Client: My target is the lysozyme inhibitor LprI-like N-terminal domain-containing protein from the Stutzerimonas stutzeri subgroup.

Target sequence: MPLRALLLLIVFFSISANAGEVSEIECEKVFSTLDVEQCIAVELDKVEASLNEAYQRLLKQLTQADTPQDNYTEYRKKLLIAQRAWIKFREADCDTQYEMHRSGSIRNSIYLSCKKQRAEQRINELNSYAPY

Starting binder: DEELIAFLRENGQDRAADYFERILAEGNEKAVRAVRRAARSFKRGEISKQEFFLSLDELVEDYEAAQ

In silico complex, binder last:
């Protein structure tokens, strides 16, 4: 093949390599109220998956036979109670923020951002339990 | 049943998935109905995915405590 055709292939290959970056740019470039809400919803799904992973990781660490020093059965019961209470707290807290916003155009984005931020904070809290 | 097990595994819920497989193999109809009831509540949107997973973890704890 002539040298000119080889150069065109290199340029085409470079453009193809950036396709994944274009997807990330698309989410960042979209700033209508609806598109922002959809991007936050996608990010919330990712954080929710990470929250599941953090909880299950801690639960796995607490899935051991009881010892004189550590009542792992009671620890798991306490963790379940705490997480159920946290889910209820997050829902009530974020619903309050939703209801308090008079501009209906951003209410859903406020709600979803609140849920995401609370979940990010909860992941950090659960990871702080785990290092023991 | 197989679809639910696959869903649980995809979501990192291996403990709950192992439990469901075990009670199915044991023919524990009461325990199986409890899992299916929680799954229906989730599918209807009555509880969140997170609430569903926690409810299954609670069922596992209750089962292990009854041994």
């Amino acid at each position: 093949m002539p040298l000119r055709a080889l150069l065109l292939l290199i340029v085409f290959f470079s453009i193809s390599a950036n396709a994944g970056e274009v997807s990330e740019i698309e989410c960042e470039k979209v700033f209508s109220t609806l598109d922002v809400e959809q991007c936050i919803a996608v990010e919330l799904d990712k954080v929710e998956a990470s929250l599941n992973e953090a909880y299950q990781r801690l639960l796995k660490q607490l899935t051991q036979a009881d010892t004189p020093q550590d009542n792992y059965t009671e620890y798991r019961k306490k963790l379940l109670i705490a997480q159920r209470a946290w889910i209820k707290f997050r829902e009530a807290d974020c619903d309050t923020q939703y209801e308090m916003h008079r501009s209906g155009s951003i209410r859903n984005s406020i709600y979803l951002s609140c849920k995401k931020q609370r979940a990010e904070q909860r992941i950090n809290e659960l990871n702080s339990y785990a290092p023991y | 049943d197989e679809e639910l097990i696959a869903f649980l595994r995809e979501n990192g819920q291996d403990r709950a998935a192992d439990y469901f497989e075990r009670i199915l193999a044991e023919g524990n109809e009461k325990a199986v109905r409890a899992v299916r009831r929680a799954a229906r509540s989730f599918k209807r949107g009555e509880i969140s995915k997170q609430e569903f997973f926690l409810s299954l973890d609670e069922l596992v704890e209750d089962y292990e405590a009854a041994q």

Where is the site?

Consultant: On the target's helices, where Tyr55, Leu80 and Ile87 offer hydrophobic surface, Asn52 and Gln56 hydrogen bonds, and Arg76 and Arg84 positive charge. The binder mainly presents its fourth helix. All structures and binding effects here are computed, not measured, and may be mistaken.

Client: In the binder, does glutamate 51 to aspartate, phenylalanine 53 to tryptophan and leucine 54 to proline disrupt association?

Consultant: Yes, severely: no reliable complex is predicted. Binder Leu54 originally nestles among target Tyr55, Leu80, Gln83, Arg84 and Ile87, while Glu51 touches target Ile87 and Phe53 target Asn52. Proline may distort the fourth helix. The start remains the running best.

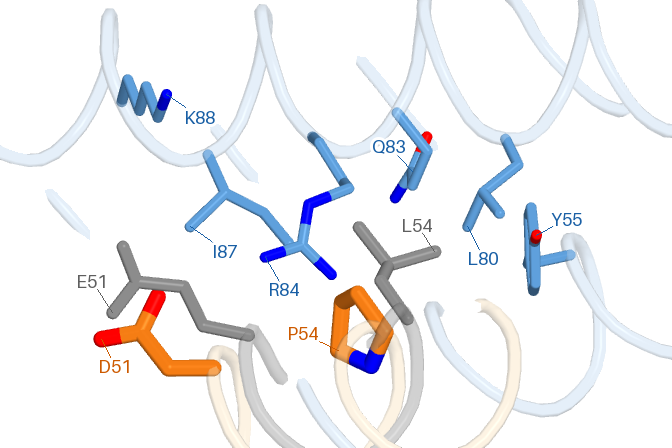
Leucine 54 to proline and glutamate 51 to aspartate near target Tyr55 and Ile87, with old side chains gray, new ones orange and target residues blue. The close-ups each come from a single predicted structure, whose polar contacts are dashed; the text follows the consensus of the predictions, so the two can differ.

Client: Tell me whether glutamate 58 to lysine with glutamate 61 to aspartate binds better or worse.

Consultant: Far worse, with no credible pose predicted. These glutamates form salt bridges with target Arg84 and Arg76 respectively. Lysine reverses one charge, and aspartate shortens the other's reach.

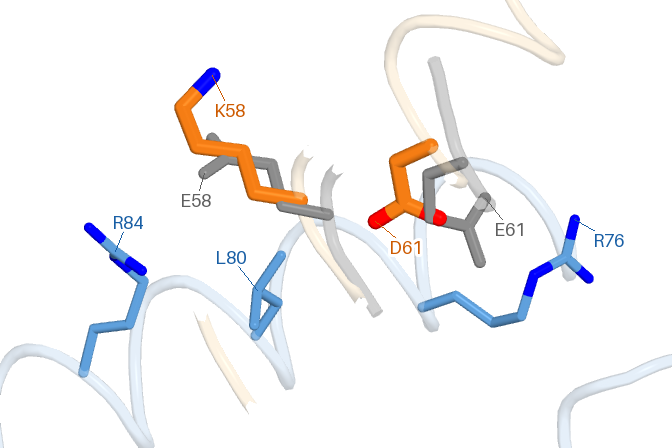
Glutamate 58 to lysine and glutamate 61 to aspartate, with target Arg76 and Arg84.

Client: Would leucine 54 to phenylalanine with serine 55 to proline outcompete the running best?

Consultant: No, it is expected to lose badly, finding no dependable pose. Binder Ser55 only grazes target Arg84, but proline there could bend the helix just where Leu54's packing is being altered.

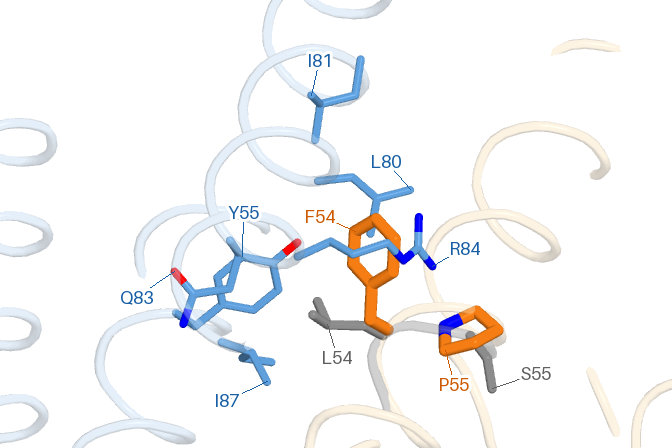
Leucine 54 to phenylalanine and serine 55 to proline, overlaid on the earlier pose near target Leu80 and Arg84.

Client: Assume glutamine 13 to asparagine and leucine 54 to aspartate. Is binding predicted to drop?

Consultant: Yes, steeply, leaving no convincing complex. Gln13, in a binder loop, hydrogen-bonds to target Gln56. Asparagine keeps that amide chemistry, so I suspect the aspartate, a charge placed against hydrophobic surface.

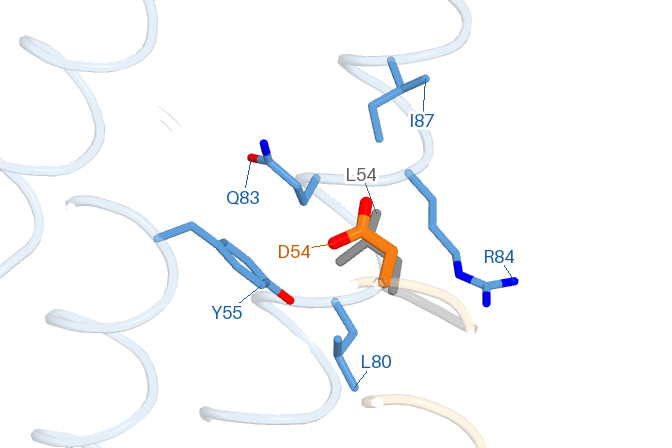
Leucine 54 to aspartate, with target Tyr55, Leu80 and Ile87.

Client: Your verdict on glutamate 51 to leucine with leucine 54 to serine: tighter, looser or the same?

Consultant: Much looser in the prediction, with no settled pose. Serine probably covers too little of Leu54's patch, and a leucine beside target Ile87 does not compensate.

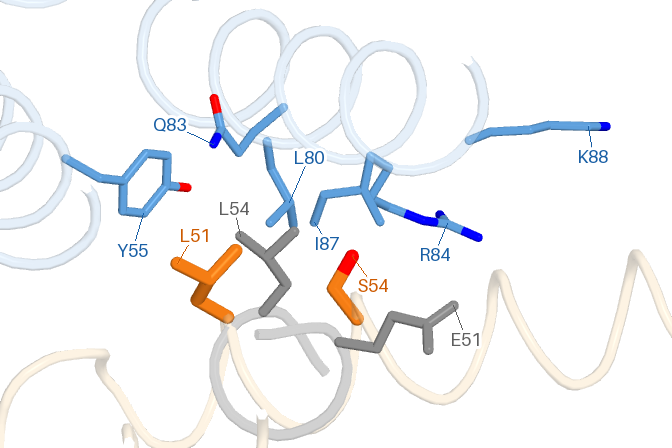
Leucine 54 to serine and glutamate 51 to leucine, with target Tyr55 and Ile87.

Client: Does aspartate 57 to glutamate, glutamate 58 to glutamine and glutamate 61 to phenylalanine disrupt association?

Consultant: No, predicted association is about unchanged. Binder position 57 trades its hydrogen bond to target Gln56 for contact with target Leu59 and Leu80. Gln58 hydrogen-bonds to target Arg84, and Phe61 leaves target Arg76 for Thr73 and Lys77. New packing may offset the lost salt bridges. The start stays.

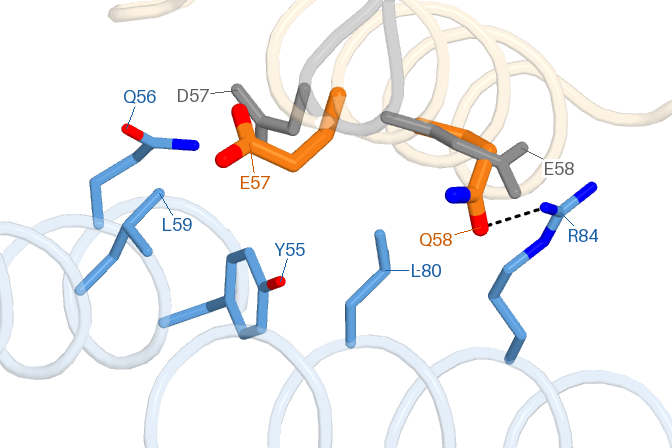
Aspartate 57 to glutamate and glutamate 58 to glutamine, with target Leu59, Leu80 and Arg84.

Client: Is glutamine 13 to histidine with glutamate 61 to leucine better or worse?

Consultant: Worse, as modelled. His13 adds a hydrogen bond to target Asn52, and Leu61 rests against target Arg76 and Leu80. Those gains may not repay the lost Arg76 salt bridge.

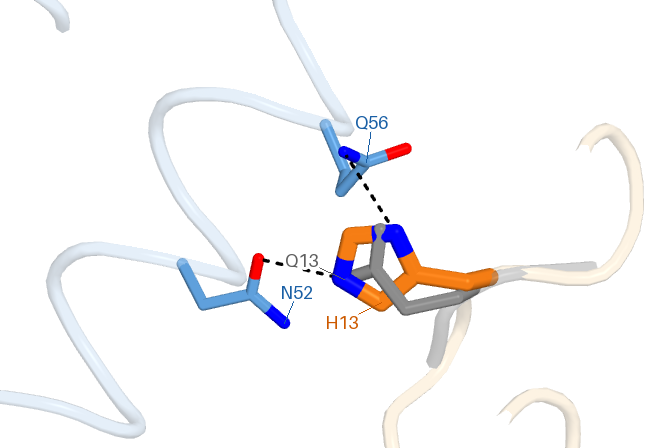
Glutamine 13 to histidine, with target Asn52 and Gln56.

Client: Would phenylalanine 53 to asparagine, leucine 54 to tryptophan and glutamate 58 to tryptophan beat the running best?

Consultant: No, it is predicted to lose heavily, with no trustworthy pose. Two bulky rings may crowd target Leu80 and Arg84, while Glu58's salt bridge and Phe53's ring disappear from the binder.

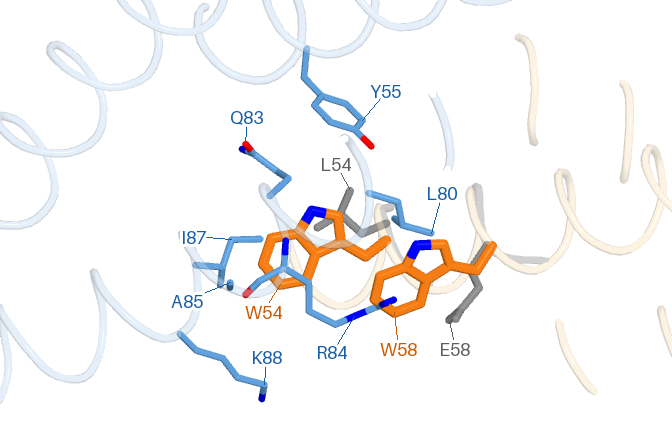
Leucine 54 and glutamate 58 to tryptophan, overlaid on the earlier pose near target Leu80 and Arg84.

Client: Suppose glutamine 13 to leucine and glutamate 61 to tryptophan. Does binding drop?

Consultant: Yes, it is predicted to drop. The binder shifts, with Leu13 against target Asn52 and Gln56, and Trp61 against target Arg76. Neither keeps its predecessor's polar bond, which may explain the decline.

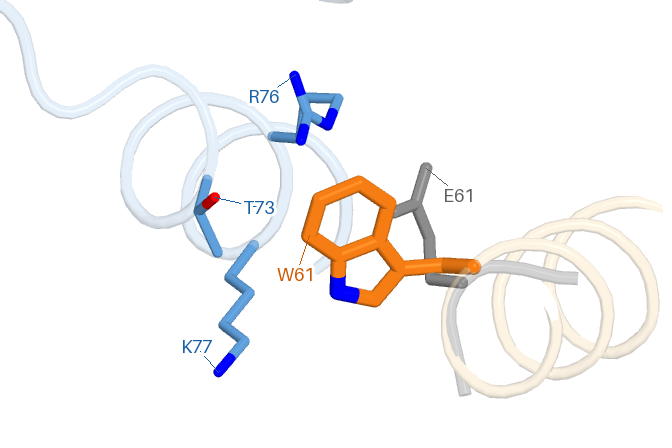
Glutamate 61 to tryptophan, with the old binder overlaid on the new pose near target Arg76 and Lys77.

Client: Your verdict on glycine 12 to methionine, glutamate 61 to lysine and glutamate 64 to lysine?

Consultant: Far looser by prediction, without a reliable pose. Binder Gly12 and Glu64 only skim the target, but both new lysines would sit near target Arg76, plausibly repelling it.

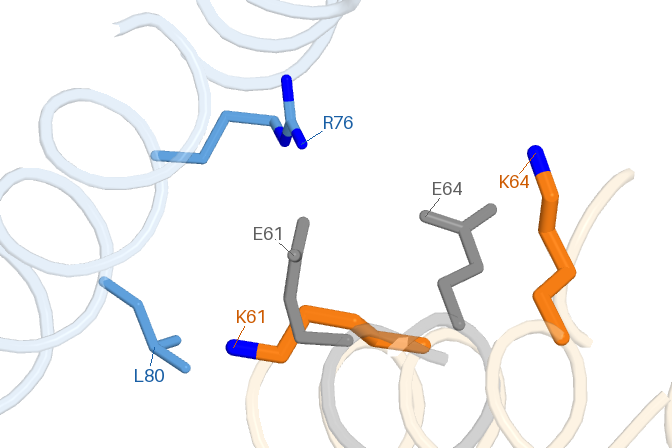
Glutamates 61 and 64 to lysine, with target Arg76 and Leu80.

Client: Does glutamine 13 to leucine, leucine 54 to phenylalanine and aspartate 57 to asparagine disrupt association?

Consultant: Yes, badly; no convincing complex is computed. Both binder side chains that hydrogen-bond to target Gln56 change along with the central leucine, so the blame cannot be assigned.

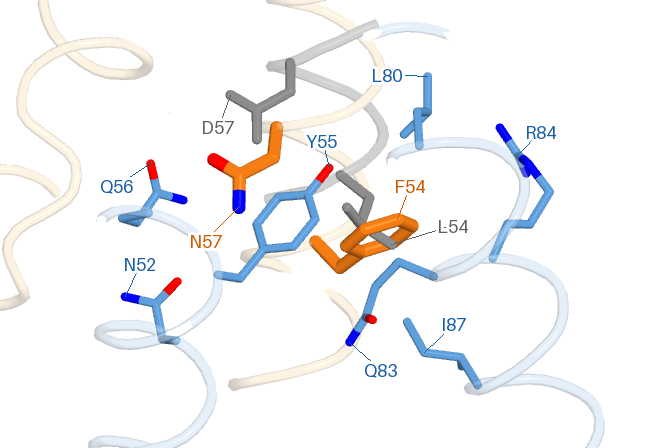
Leucine 54 to phenylalanine and aspartate 57 to asparagine, with target Gln56 and Leu80.

Client: Better or worse with glutamine 13 to methionine, glutamate 51 to leucine and leucine 54 to tyrosine?

Consultant: Neither; predicted binding is about equal. Met13 touches target Gln56 without a hydrogen bond, and binder Leu51 hardly engages. Tyr54 lies against target Tyr55 and Ile87 and hydrogen-bonds to target Gln83, perhaps explaining why this ring is tolerated. We keep the start.

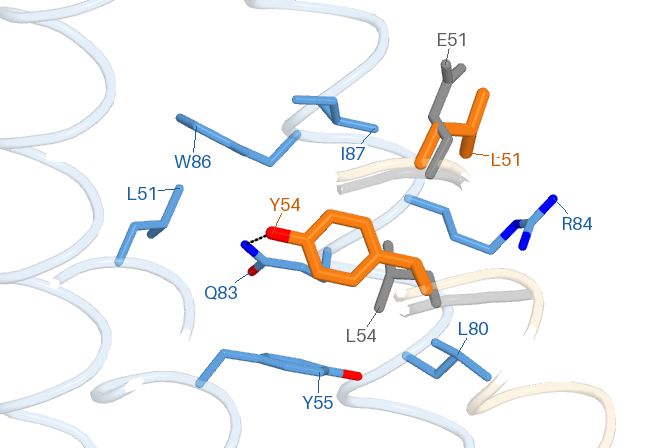
Leucine 54 to tyrosine and glutamate 51 to leucine, with target Tyr55, Gln83 and Ile87.

Client: Would glutamine 50 to tyrosine, phenylalanine 53 to asparagine and aspartate 57 to phenylalanine outcompete the running best?

Consultant: No, it is expected to fall far behind, with no dependable pose. Binder Gln50 hydrogen-bonds to target Glu48 and Asn52. Replacing both it and Asp57 with rings may cost polar bonds and add awkward bulk.

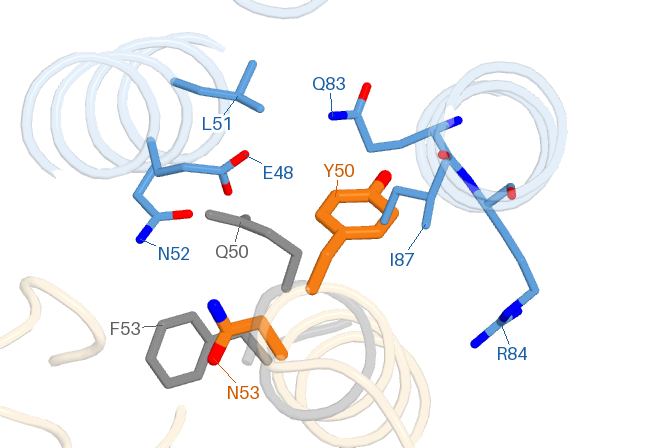
Glutamine 50 to tyrosine and phenylalanine 53 to asparagine, overlaid on the earlier pose near target Glu48 and Asn52.

Client: Assume glutamine 50 to phenylalanine, serine 55 to histidine and aspartate 57 to lysine. Does binding fall?

Consultant: Yes, sharply, with no credible complex predicted. Gln50's hydrogen bonds go, histidine may crowd target Arg84, and lysine brings positive charge toward an arginine-bearing surface.

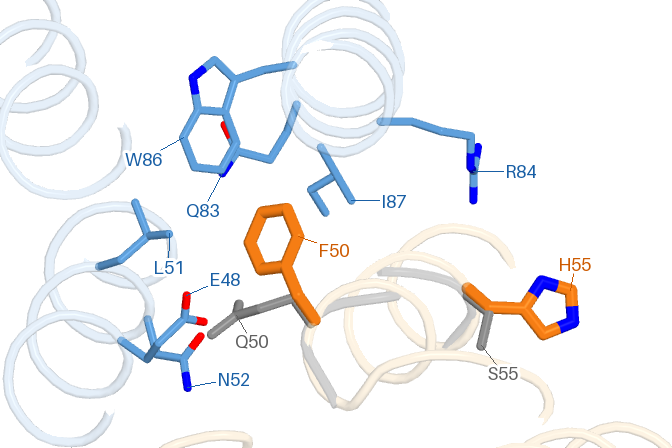
Glutamine 50 to phenylalanine and serine 55 to histidine, overlaid on the earlier pose near target Glu48 and Arg84.

Client: Tighter, looser or the same for asparagine 11 to serine with glutamine 13 to asparagine?

Consultant: Tighter, as predicted, making this the running best. Position 11, in the binder's first helix, had no steady contact; now its backbone hydrogen-bonds to target Asn52. Asn13 bonds to both target Asn52 and Gln56, although binder Gln50 releases Asn52. The shorter side chains may seat this region better.

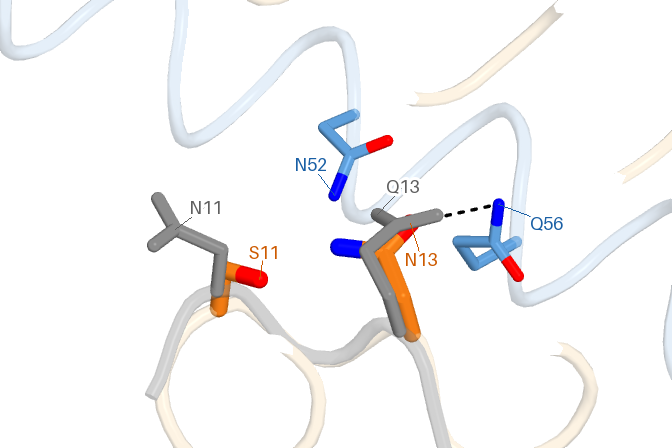
Glutamine 13 to asparagine and asparagine 11 to serine, with target Asn52 and Gln56.

Client: Does arginine 15 to methionine with leucine 54 to threonine disrupt that design's association?

Consultant: Yes, it is predicted to weaken. In the second helix, Met15 removes a like charge near target Arg76 and touches target Leu59 and Thr63. But Thr54, despite hydrogen-bonding to target Arg84, loses target Tyr55, Leu80 and Gln83, which is probably the greater cost.

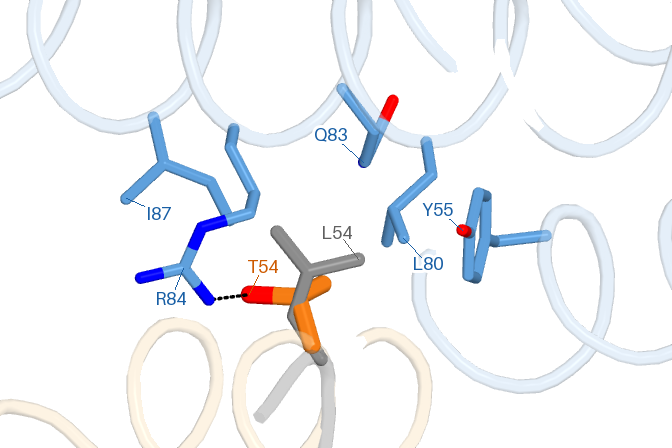
Leucine 54 to threonine, with target Tyr55, Leu80 and Arg84.

Client: Better or worse with asparagine 13 to serine, arginine 15 to lysine and aspartate 57 to glutamate?

Consultant: Far worse, as computed. Ser13 loses both hydrogen bonds, Lys15 keeps a positive charge near target Arg76, and Glu57 switches from target Gln56 to Tyr55. Binder Gln50 also releases target Glu48. Unravelling this polar network plausibly explains the loss.

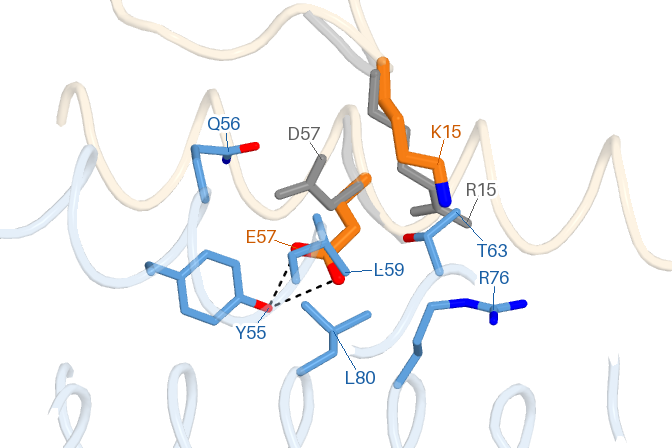
Aspartate 57 to glutamate and arginine 15 to lysine, with target Tyr55, Gln56 and Arg76.

Client: Would phenylalanine 7 to tyrosine, serine 41 to arginine and glutamine 50 to proline outcompete the running best?

Consultant: Yes, the prediction says it would, so it takes over. Pro50 exchanges hydrogen bonds to target Glu48 for packing against target Glu48, Leu51 and Ile87. Proline may suit this spot near the helix's beginning. Binder Lys49 and Glu51 gain salt bridges to target Asp45 and Arg84, while binder Glu64 loses one to target Arg76. Positions 7 and 41 make no steady contact before or after, though indirect effects remain possible.

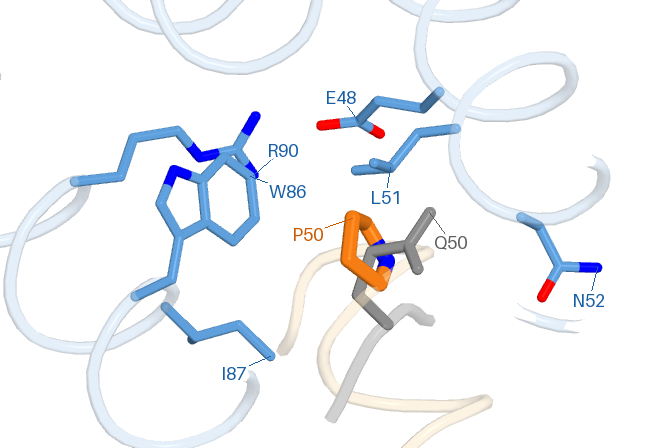
Glutamine 50 to proline, with target Glu48, Leu51 and Ile87.

Client: Which design is best overall?

Consultant: That mutant, which also carries Ser11 and Asn13. It is predicted to bind far better than the start.

Final binder: DEELIAYLRESGNDRAADYFERILAEGNEKAVRAVRRAARRFKRGEISKPEFFLSLDELVEDYEAAQ

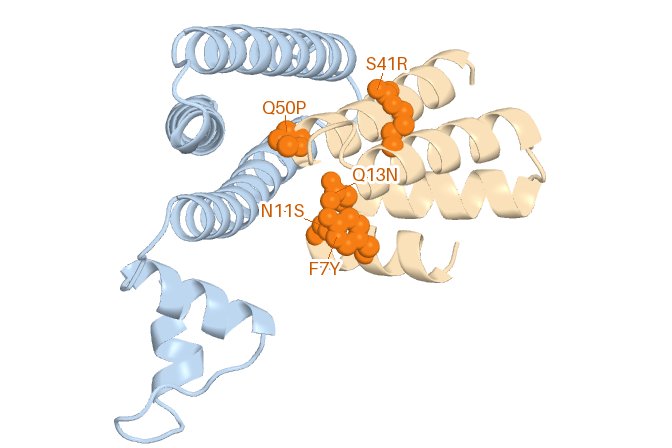
The final complex, with the target pale blue, the binder pale orange and changed side chains as orange spheres.

Client: What does this target want from a binder?

Consultant: The predictions favor leucine at binder position 54, covering target Tyr55, Leu80 and Ile87, with tyrosine tolerated in one combination. They favor Asn13, Asp57 and the backbone at 11 bonding to the target's Asn52 and Gln56 pair, with Phe53 alongside. Compact Pro50 suits the patch by target Leu51, and Lys49 complements target Asp45. Glutamates at 51, 58 and 61 match the target's arginines, though other contacts can sometimes compensate.

Since mutations come in groups, individual credit is uncertain. Still, the predictions discourage proline at 54 or 55, small polar or acidic residues at 54, aromatic rings at 50, and lysines at 57, 58, 61 or 64.